# Nanobody variants against a MazF family toxin

The target was the MazF family toxin component of a toxin-antitoxin system.

Target sequence: MDIKLKEIDKDTLEVGDVVGIARKVSYGWGLSFRHQLIIPAKITRITPKRTKFFTDKFGEHDKKEIFYECDGDAGNENYLAKSFKCLSDGIYELSELKRKDRISAISDEDLPEVAEHMKTMMKILEKYKEK

Starting nanobody, numbered sequentially along the chain: EVQLVESGGGLVQPGGSLRLSCTASGMDVGYFDTGWYRQAPGNQRELAATILVNGFIIYADSVKGRFTISRDKNTVYLQMNSLKPEDTAVYYCHLGDWFSSDDGYDYWGQGTQVTVSS

Modelled complex:
Amino acid sequence: MDIKLKEIDKDTLEVGDVVGIARKVSYGWGLSFRHQLIIPAKITRITPKRTKFFTDKFGEHDKKEIFYECDGDAGNENYLAKSFKCLSDGIYELSELKRKDRISAISDEDLPEVAEHMKTMMKILEKYKEK
Amino acid sequence: EVQLVESGGGLVQPGGSLRLSCTASGMDVGYFDTGWYRQAPGNQRELAATILVNGFIIYADSVKGRFTISRDKNTVYLQMNSLKPEDTAVYYCHLGDWFSSDDGYDYWGQGTQVTVSS
Repeated sequence: MDIKLKEIDKDTLEVGDVVGIARKVSYGWGLSFRHQLIIPAKITRITPKRTKFFTDKFGEHDKKEIFYECDGDAGNENYLAKSFKCLSDGIYELSELKRKDRISAISDEDLPEVAEHMKTMMKILEKYKEK
Repeated sequence: EVQLVESGGGLVQPGGSLRLSCTASGMDVGYFDTGWYRQAPGNQRELAATILVNGFIIYADSVKGRFTISRDKNTVYLQMNSLKPEDTAVYYCHLGDWFSSDDGYDYWGQGTQVTVSS
């Protein structure tokens, strides 16, 4: 339930080590969701003075950037962030289907399955309809 | 560099049991959705069992009640009871990301053969 991310002591890192990189999930007007993506990245280079760290996913990182252990807590943080992103992206895609008048084009074969999944989702969301 | 080492496969009589293990090095398996897929000759690879990061467990209908998946920090287990000839397959350990089917985040074991034969 409570997620406790663990910072890696950068003095212990070596090339080849995997670290977790946090990235915000945005949802309109500059807001960020309360959980962040924790993206695993491999250290590819560390400068001799250890002032710069490089990863395969993001290239150069500032010395101030926090690297996290990719443990179960990082996995849970990432999972919740991705779940929100899936919901947010899905809402956008459904709004686009509606705006383009593509909902009526759903086939007779697919329509009942889509409706059943929607019904299940809306049952869960019912409690959030109140202010 | 994540490496997966599978073990526990083999030949067993119908009704027998096997316990598969998959040990990861380099990362905690708790970061991933972890599980077992299987592939019989001529068939597509199919899910047998998975534990999601949040602890939720999914079993294929064909193994439900007979297989039990579990994990610790670096190892995923599959206890396989009441084995049947149709369980014969190569079993693959998989560490993946729930939303990503991109191969860039997926790790697969080499496979271990399970053969159920009289």

All structures and binding outcomes described here were computed, and none came from an assay.

## G30H/V53Y

In the starting binder, G30 of CDR1 grazed target D71, G72 and G75, while V53 of CDR2 packed against target G75 and Y79. Per the model, G30H/V53Y probably impaired recognition of the target. No reliable pose emerged, and the starting design remained the parent. Either larger side chain may have crowded the target helix.

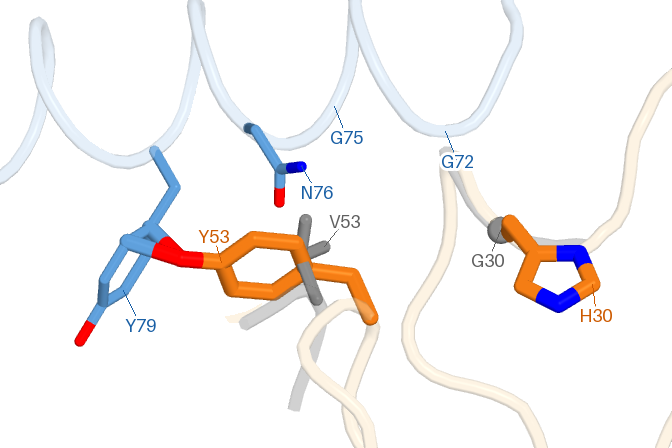
G30H/V53Y near target G72, G75, N76 and Y79, with old side chains in gray, new ones in orange and target residues in blue. Throughout, dashed lines are the polar contacts of just the one model drawn; the text counts only contacts that most of the models share.

## G30S/S101R

Binder G30 lay at the edge of target D71, G72 and G75, and S101 of CDR3 had no steady contact. After G30S/S101R, the binder showed approximate parity with the parent in predicted affinity. S30 hydrogen-bonded to the backbone of target G72, while R101 found no partner. The added bond apparently brought little, and the parent was retained.

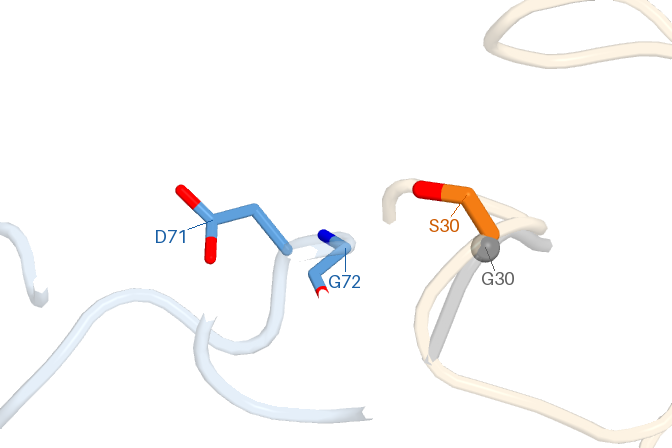
G30S beside target D71 and G72.

## Y31W

Binder Y31 in CDR1 packed against target P40, C70, A74 and G75, and hydrogen-bonded to target N78 and the I38 backbone. With Y31W applied, modelled binding was reduced. The variant could not be placed confidently and was dropped. The indole was possibly too large for this site.

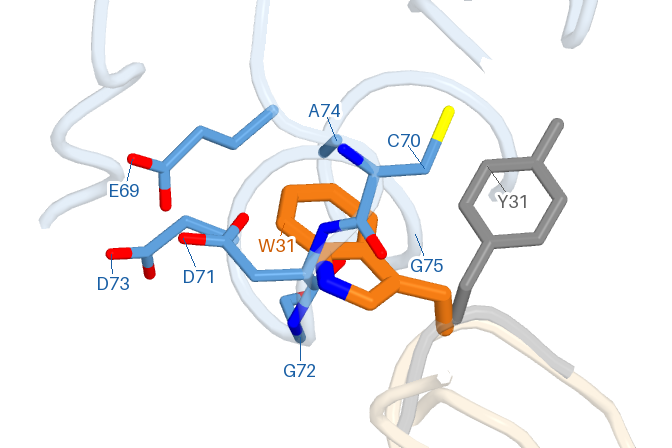
Y31W superimposed on the parent's pose, with target E69 through G75.

## G26K/W98Y

Binder G26 made no steady contact, whereas W98 in CDR3 rested on target Y79. The predicted effect of G26K/W98Y on affinity was beneficial, and the variant became the parent. Neither new residue held a stable contact, and binder F99 lost its packing against target K82, so the contacts did not explain the gain.

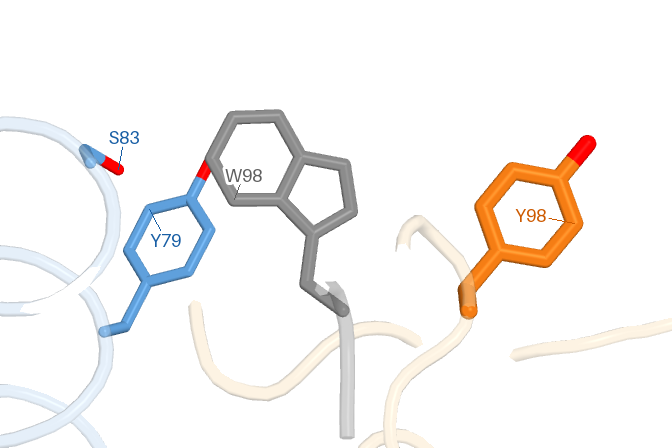
W98Y with target Y79 and S83.

## G30L/Y31T

Binder G30 brushed target G72, and Y31 sat against target P40, C70, A74 and G75 while bonding to I38 and N78. Per the model, G30L/Y31T severely impaired recognition. No dependable pose was found, and the parent was kept. Loss of the aromatic ring was a plausible cause, although the leucine could also have interfered.

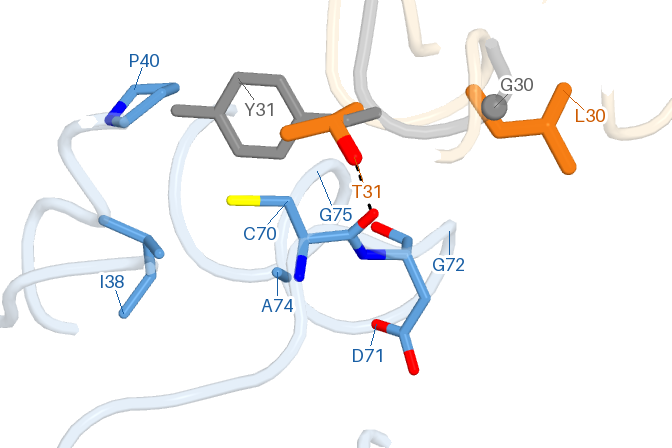
G30L/Y31T among target I38, P40, C70, G72 and G75.

## D28E/D97E

Binder D28 packed against target D71, and binder D97 formed a salt bridge with target K82. After D28E/D97E, the binder showed a loss in predicted affinity relative to the parent. Its pose was uncertain, and neither swap was retained. Both preserved charge, suggesting that extra length was unwelcome at one or both positions.

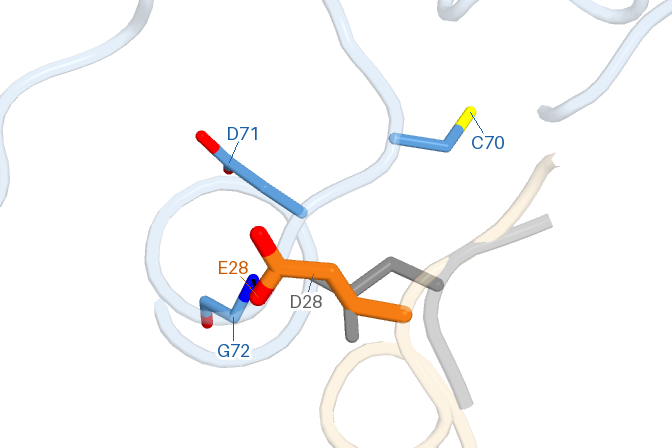
D28E beside target C70, D71 and G72.

## D28E/Y31R

Binder D28 touched target D71, and Y31 occupied the largely nonpolar patch around target P40, C70 and A74. With D28E/Y31R applied, computed binding was greatly reduced. The variant had no reliable pose and was discarded. A charged arginine probably suited that patch poorly, though its effect could not be separated from that of D28E.

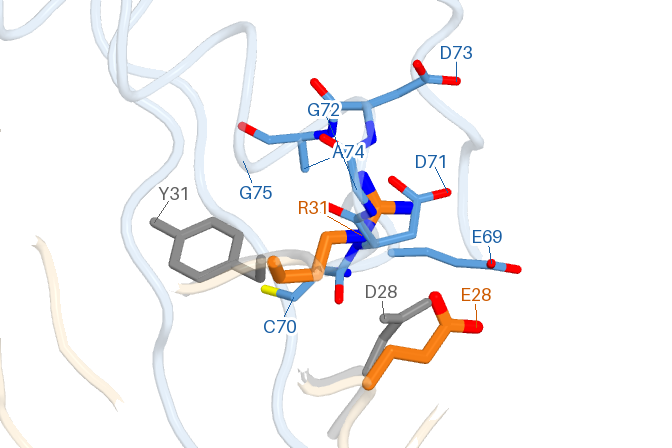
D28E/Y31R laid onto the parent's pose, with target E69 through G75.

## F99L/Y105W

In CDR3, F99 only grazed target Y79, while Y105 packed against target P40 and K57 and hydrogen-bonded to target D56. The expected effect of F99L/Y105W on affinity was detrimental, and the parent stood. L99 packed against Y79, but W105 kept only the P40 contact. Losing the D56 bond and K57 packing may have outweighed anything the leucine added.

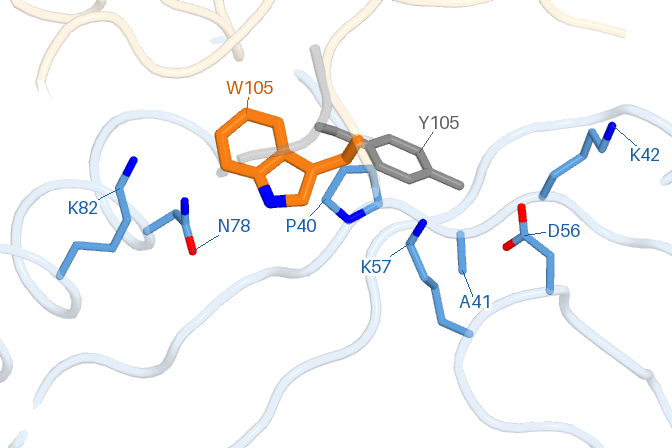
Y105W with target P40, D56, K57, N78 and K82.

## Y31F

This swap removed the hydroxyl from binder Y31, which hydrogen-bonded to target N78 and the I38 backbone while packing around target P40 and C70. Per the model, Y31F probably enhanced recognition, and it was carried forward. F31 made neither hydrogen bond but packed against target I38, P40, C70, A74 and G75. A buried hydroxyl must give up its bonds to water, and here its bonds to the target may not have repaid that cost.

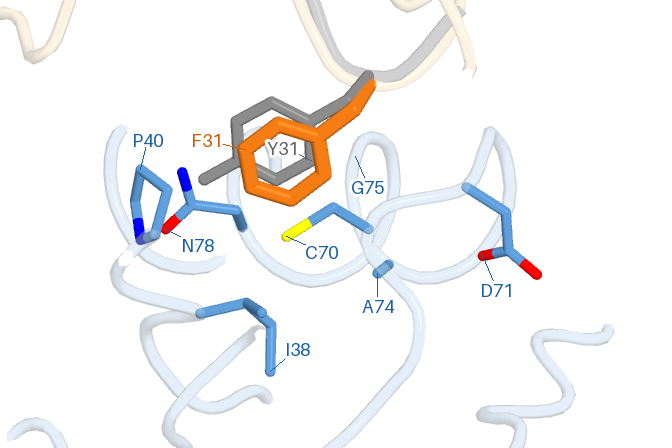
Y31F among target I38, P40, C70, A74, G75 and N78.

## D28Y/Y105K

Binder D28 lay against target D71, and Y105 contacted target P40, D56 and K57. After D28Y/Y105K, predicted affinity fell below that of the parent, which was kept. Y28 hydrogen-bonded to target E69, packed against C70 and D71, and made a backbone-to-backbone bond with C70. K105, however, lost the tyrosine's contacts and placed a positive charge near target K57, which probably outweighed the new contacts.

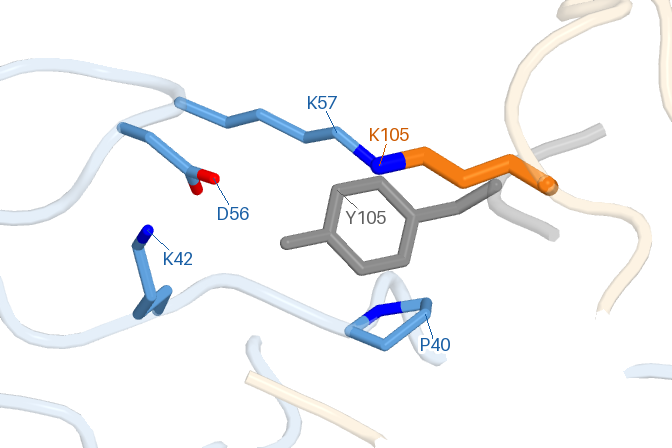
Y105K near target P40, K42, D56 and K57.

## F31Y/V53Y

Binder F31 packed against target I38, P40, C70, A74 and G75, and V53 against target G75 and N76. With F31Y/V53Y applied, modelled binding was sharply reduced. No trustworthy pose remained, and the variant was dropped. F31Y reversed a favorable swap, and tyrosine at position 53 may have added crowding, although V53Y was not tested alone.

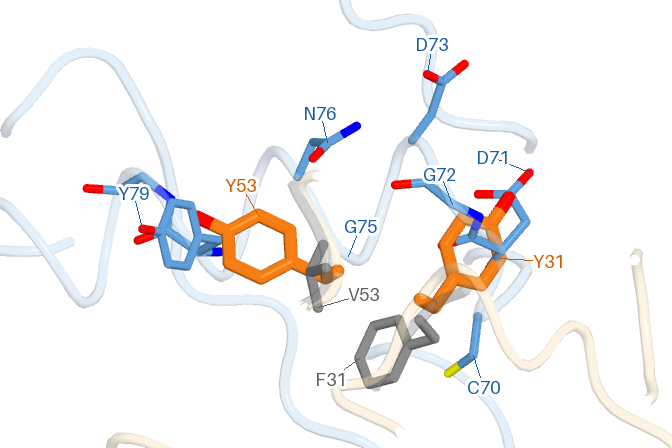
F31Y/V53Y overlaid on the parent's pose, with target C70, G75, N76, Y79 and L80.

## F31L

The ring of binder F31 contacted target I38, P40, C70, A74 and G75. The predicted effect of F31L on affinity was strongly detrimental. The variant could not be positioned reliably, and F31 was retained. Hydrophobicity alone seemed insufficient, with the site probably requiring the size and flat shape of a phenyl ring.

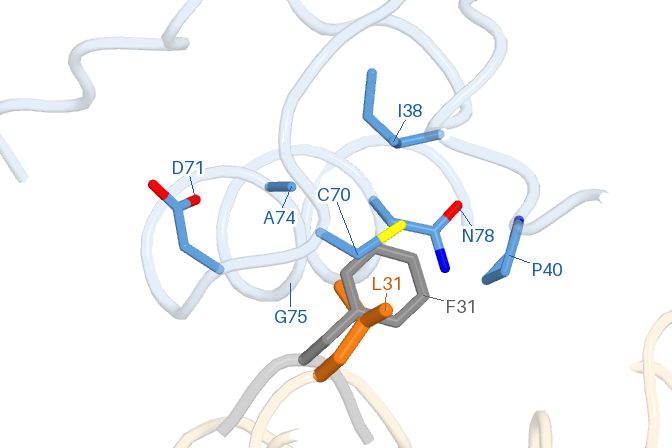
F31L among target I38, P40, C70, A74 and G75.

## D33N

Binder D33 in CDR1 had no persistent contact with the target. Per the model, D33N probably enhanced recognition, and the variant became the parent. N33 made no steady contact either, but binder F31 and Y98 now packed against target N78, and Y98 hydrogen-bonded to the backbone of target G75. Binder N54 lost its hydrogen bond to target Y79. Removing the charge may have acted indirectly, letting the aromatic residues settle against the helix.

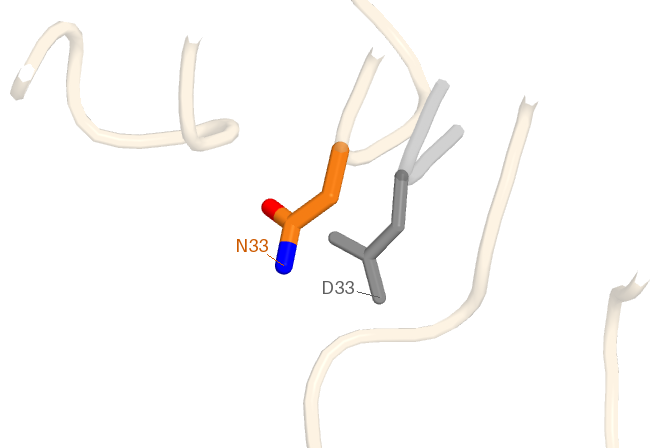
D33N, with no target residue near enough to be drawn.

## F56I/D102S

Neither F56 in CDR2 nor D102 in CDR3 touched the target consistently. After F56I/D102S, the binder showed a gain in predicted affinity over the parent, and both swaps were kept. The new residues also lacked steady contacts, although the backbone of binder V53 gained a hydrogen bond to target N76. The benefit was presumably indirect and could not be assigned to either swap.

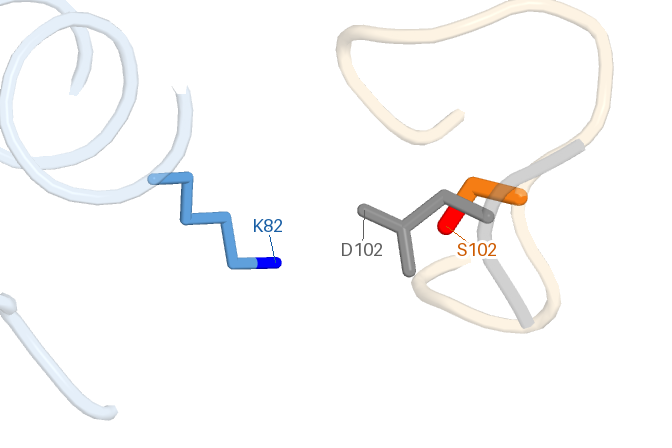
D102S with target K82.

## D28G/G104E

Binder D28 packed against target D71, while G104 in CDR3 had no stable partner. With D28G/G104E applied, computed binding was enhanced, giving a new parent. G28 formed a backbone-to-backbone hydrogen bond with target C70, and E104 took over the salt bridge to target K82 from binder D97. Binder K26 also came to rest on target V18. Removing an acid beside D71, rearranging the salt bridge, or both could have helped.

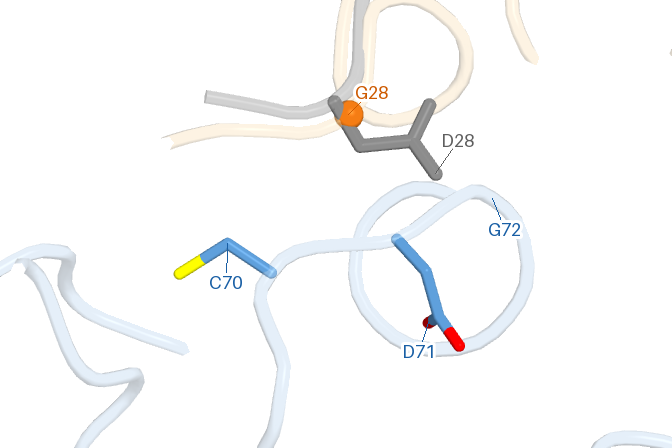
D28G beside target C70, D71 and G72.

## F31L/Y98F

Binder F31 packed against target I38, P40, C70, A74, G75 and N78. Binder Y98 lay against target N78, Y79 and K82 and hydrogen-bonded to N78 and the G75 backbone. The expected effect of F31L/Y98F on affinity was strongly detrimental, and the parent was retained.

L31 no longer reached G75 or N78, and F98 kept only its packing against Y79. Binder M27 lost target P40 and C70, and K26 shifted its packing from target V18 to G16. New backbone bonds, from binder K26 to target V18 and from binder G30 to target C70, apparently did not compensate. Because F31L had been very damaging alone, the cost of losing the Y98 hydroxyl remained unclear.

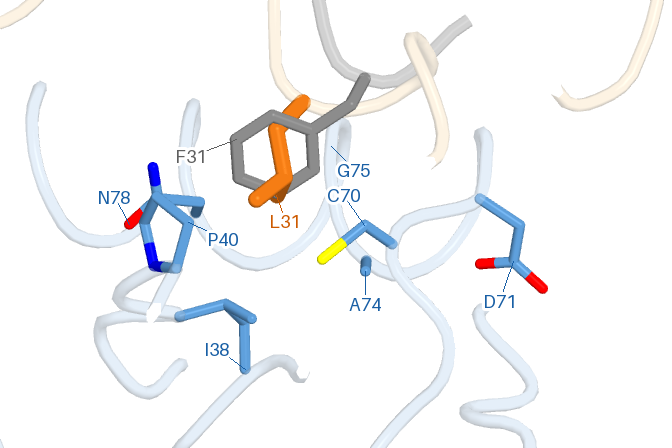
F31L with target I38, P40, C70, A74, G75 and N78.

## E104I

Binder E104 formed a salt bridge with target K82. Per the model, E104I probably impaired recognition, and the glutamate was kept. I104 scarcely reached K82, binder D97 resumed its bridge to that lysine, and binder Y105 lost a hydrogen bond to target N78. Position 104 therefore seemed a better place than position 97 from which to pair with K82.

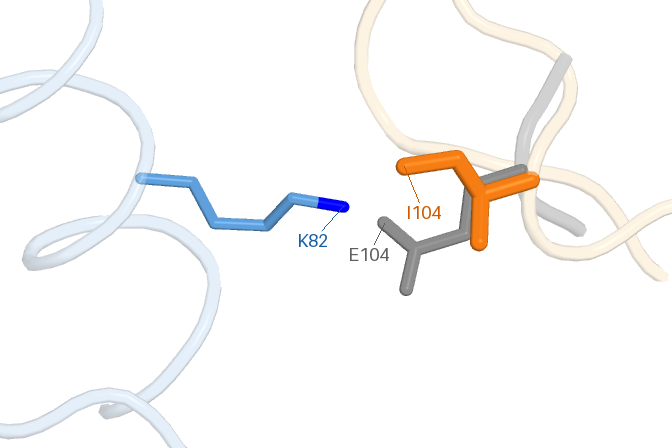
E104I beside target K82.

## G26K/D28G/Y31F/D33N/F56I/W98Y/D102S/G104E

The best design combined these swaps. Its predicted binding was far better than that of the starting nanobody, and its interface was modelled with confidence.

Final sequence: EVQLVESGGGLVQPGGSLRLSCTASKMGVGFFNTGWYRQAPGNQRELAATILVNGIIIYADSVKGRFTISRDKNTVYLQMNSLKPEDTAVYYCHLGDYFSSSDEYDYWGQGTQVTVSS

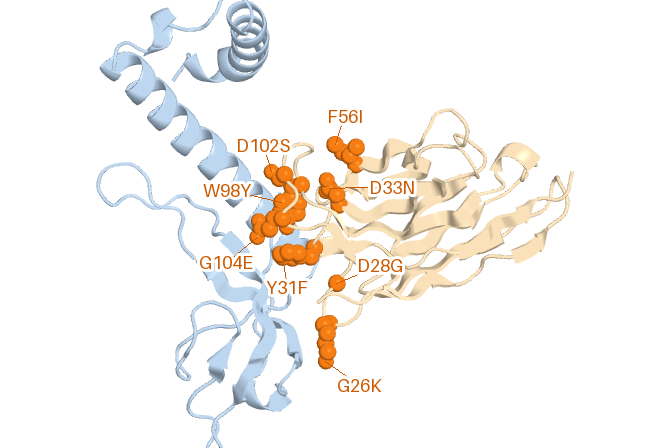
The final complex, with the target in pale blue, the binder in pale orange and side chains that differ from the start as orange spheres.

The predictions most clearly favored phenylalanine at binder position 31, seated among target I38, P40, C70, A74, G75 and N78. Nearby, nonpolar binder M27 covered target V18, P40 and C70, and the G28 backbone bonded to C70. Along the target helix, the favored design placed a compact V53 against G75, N76 and Y79, a hydrogen-bonding Y98 at G75 and N78, and an aromatic F99 against Y79, K82 and S83. Binder N54 touched target Y79, and binder Y105 bonded to target N78. Salt bridges joined binder E104, K26 and framework K73 to target K82, D17 and E69, respectively, although only E104 was tested individually. Away from direct contact, neutral asparagine was preferred to aspartate at position 33.

The predictions disfavored tyrosine, tryptophan or leucine at binder position 31, and isoleucine in place of the acid at 104. On the weaker evidence of paired swaps, they also argued against threonine or arginine at 31, bulky residues at 30 and 53, side chains larger than aspartate at 28, and replacement of Y105, whether by tryptophan or by a positive charge near target K57.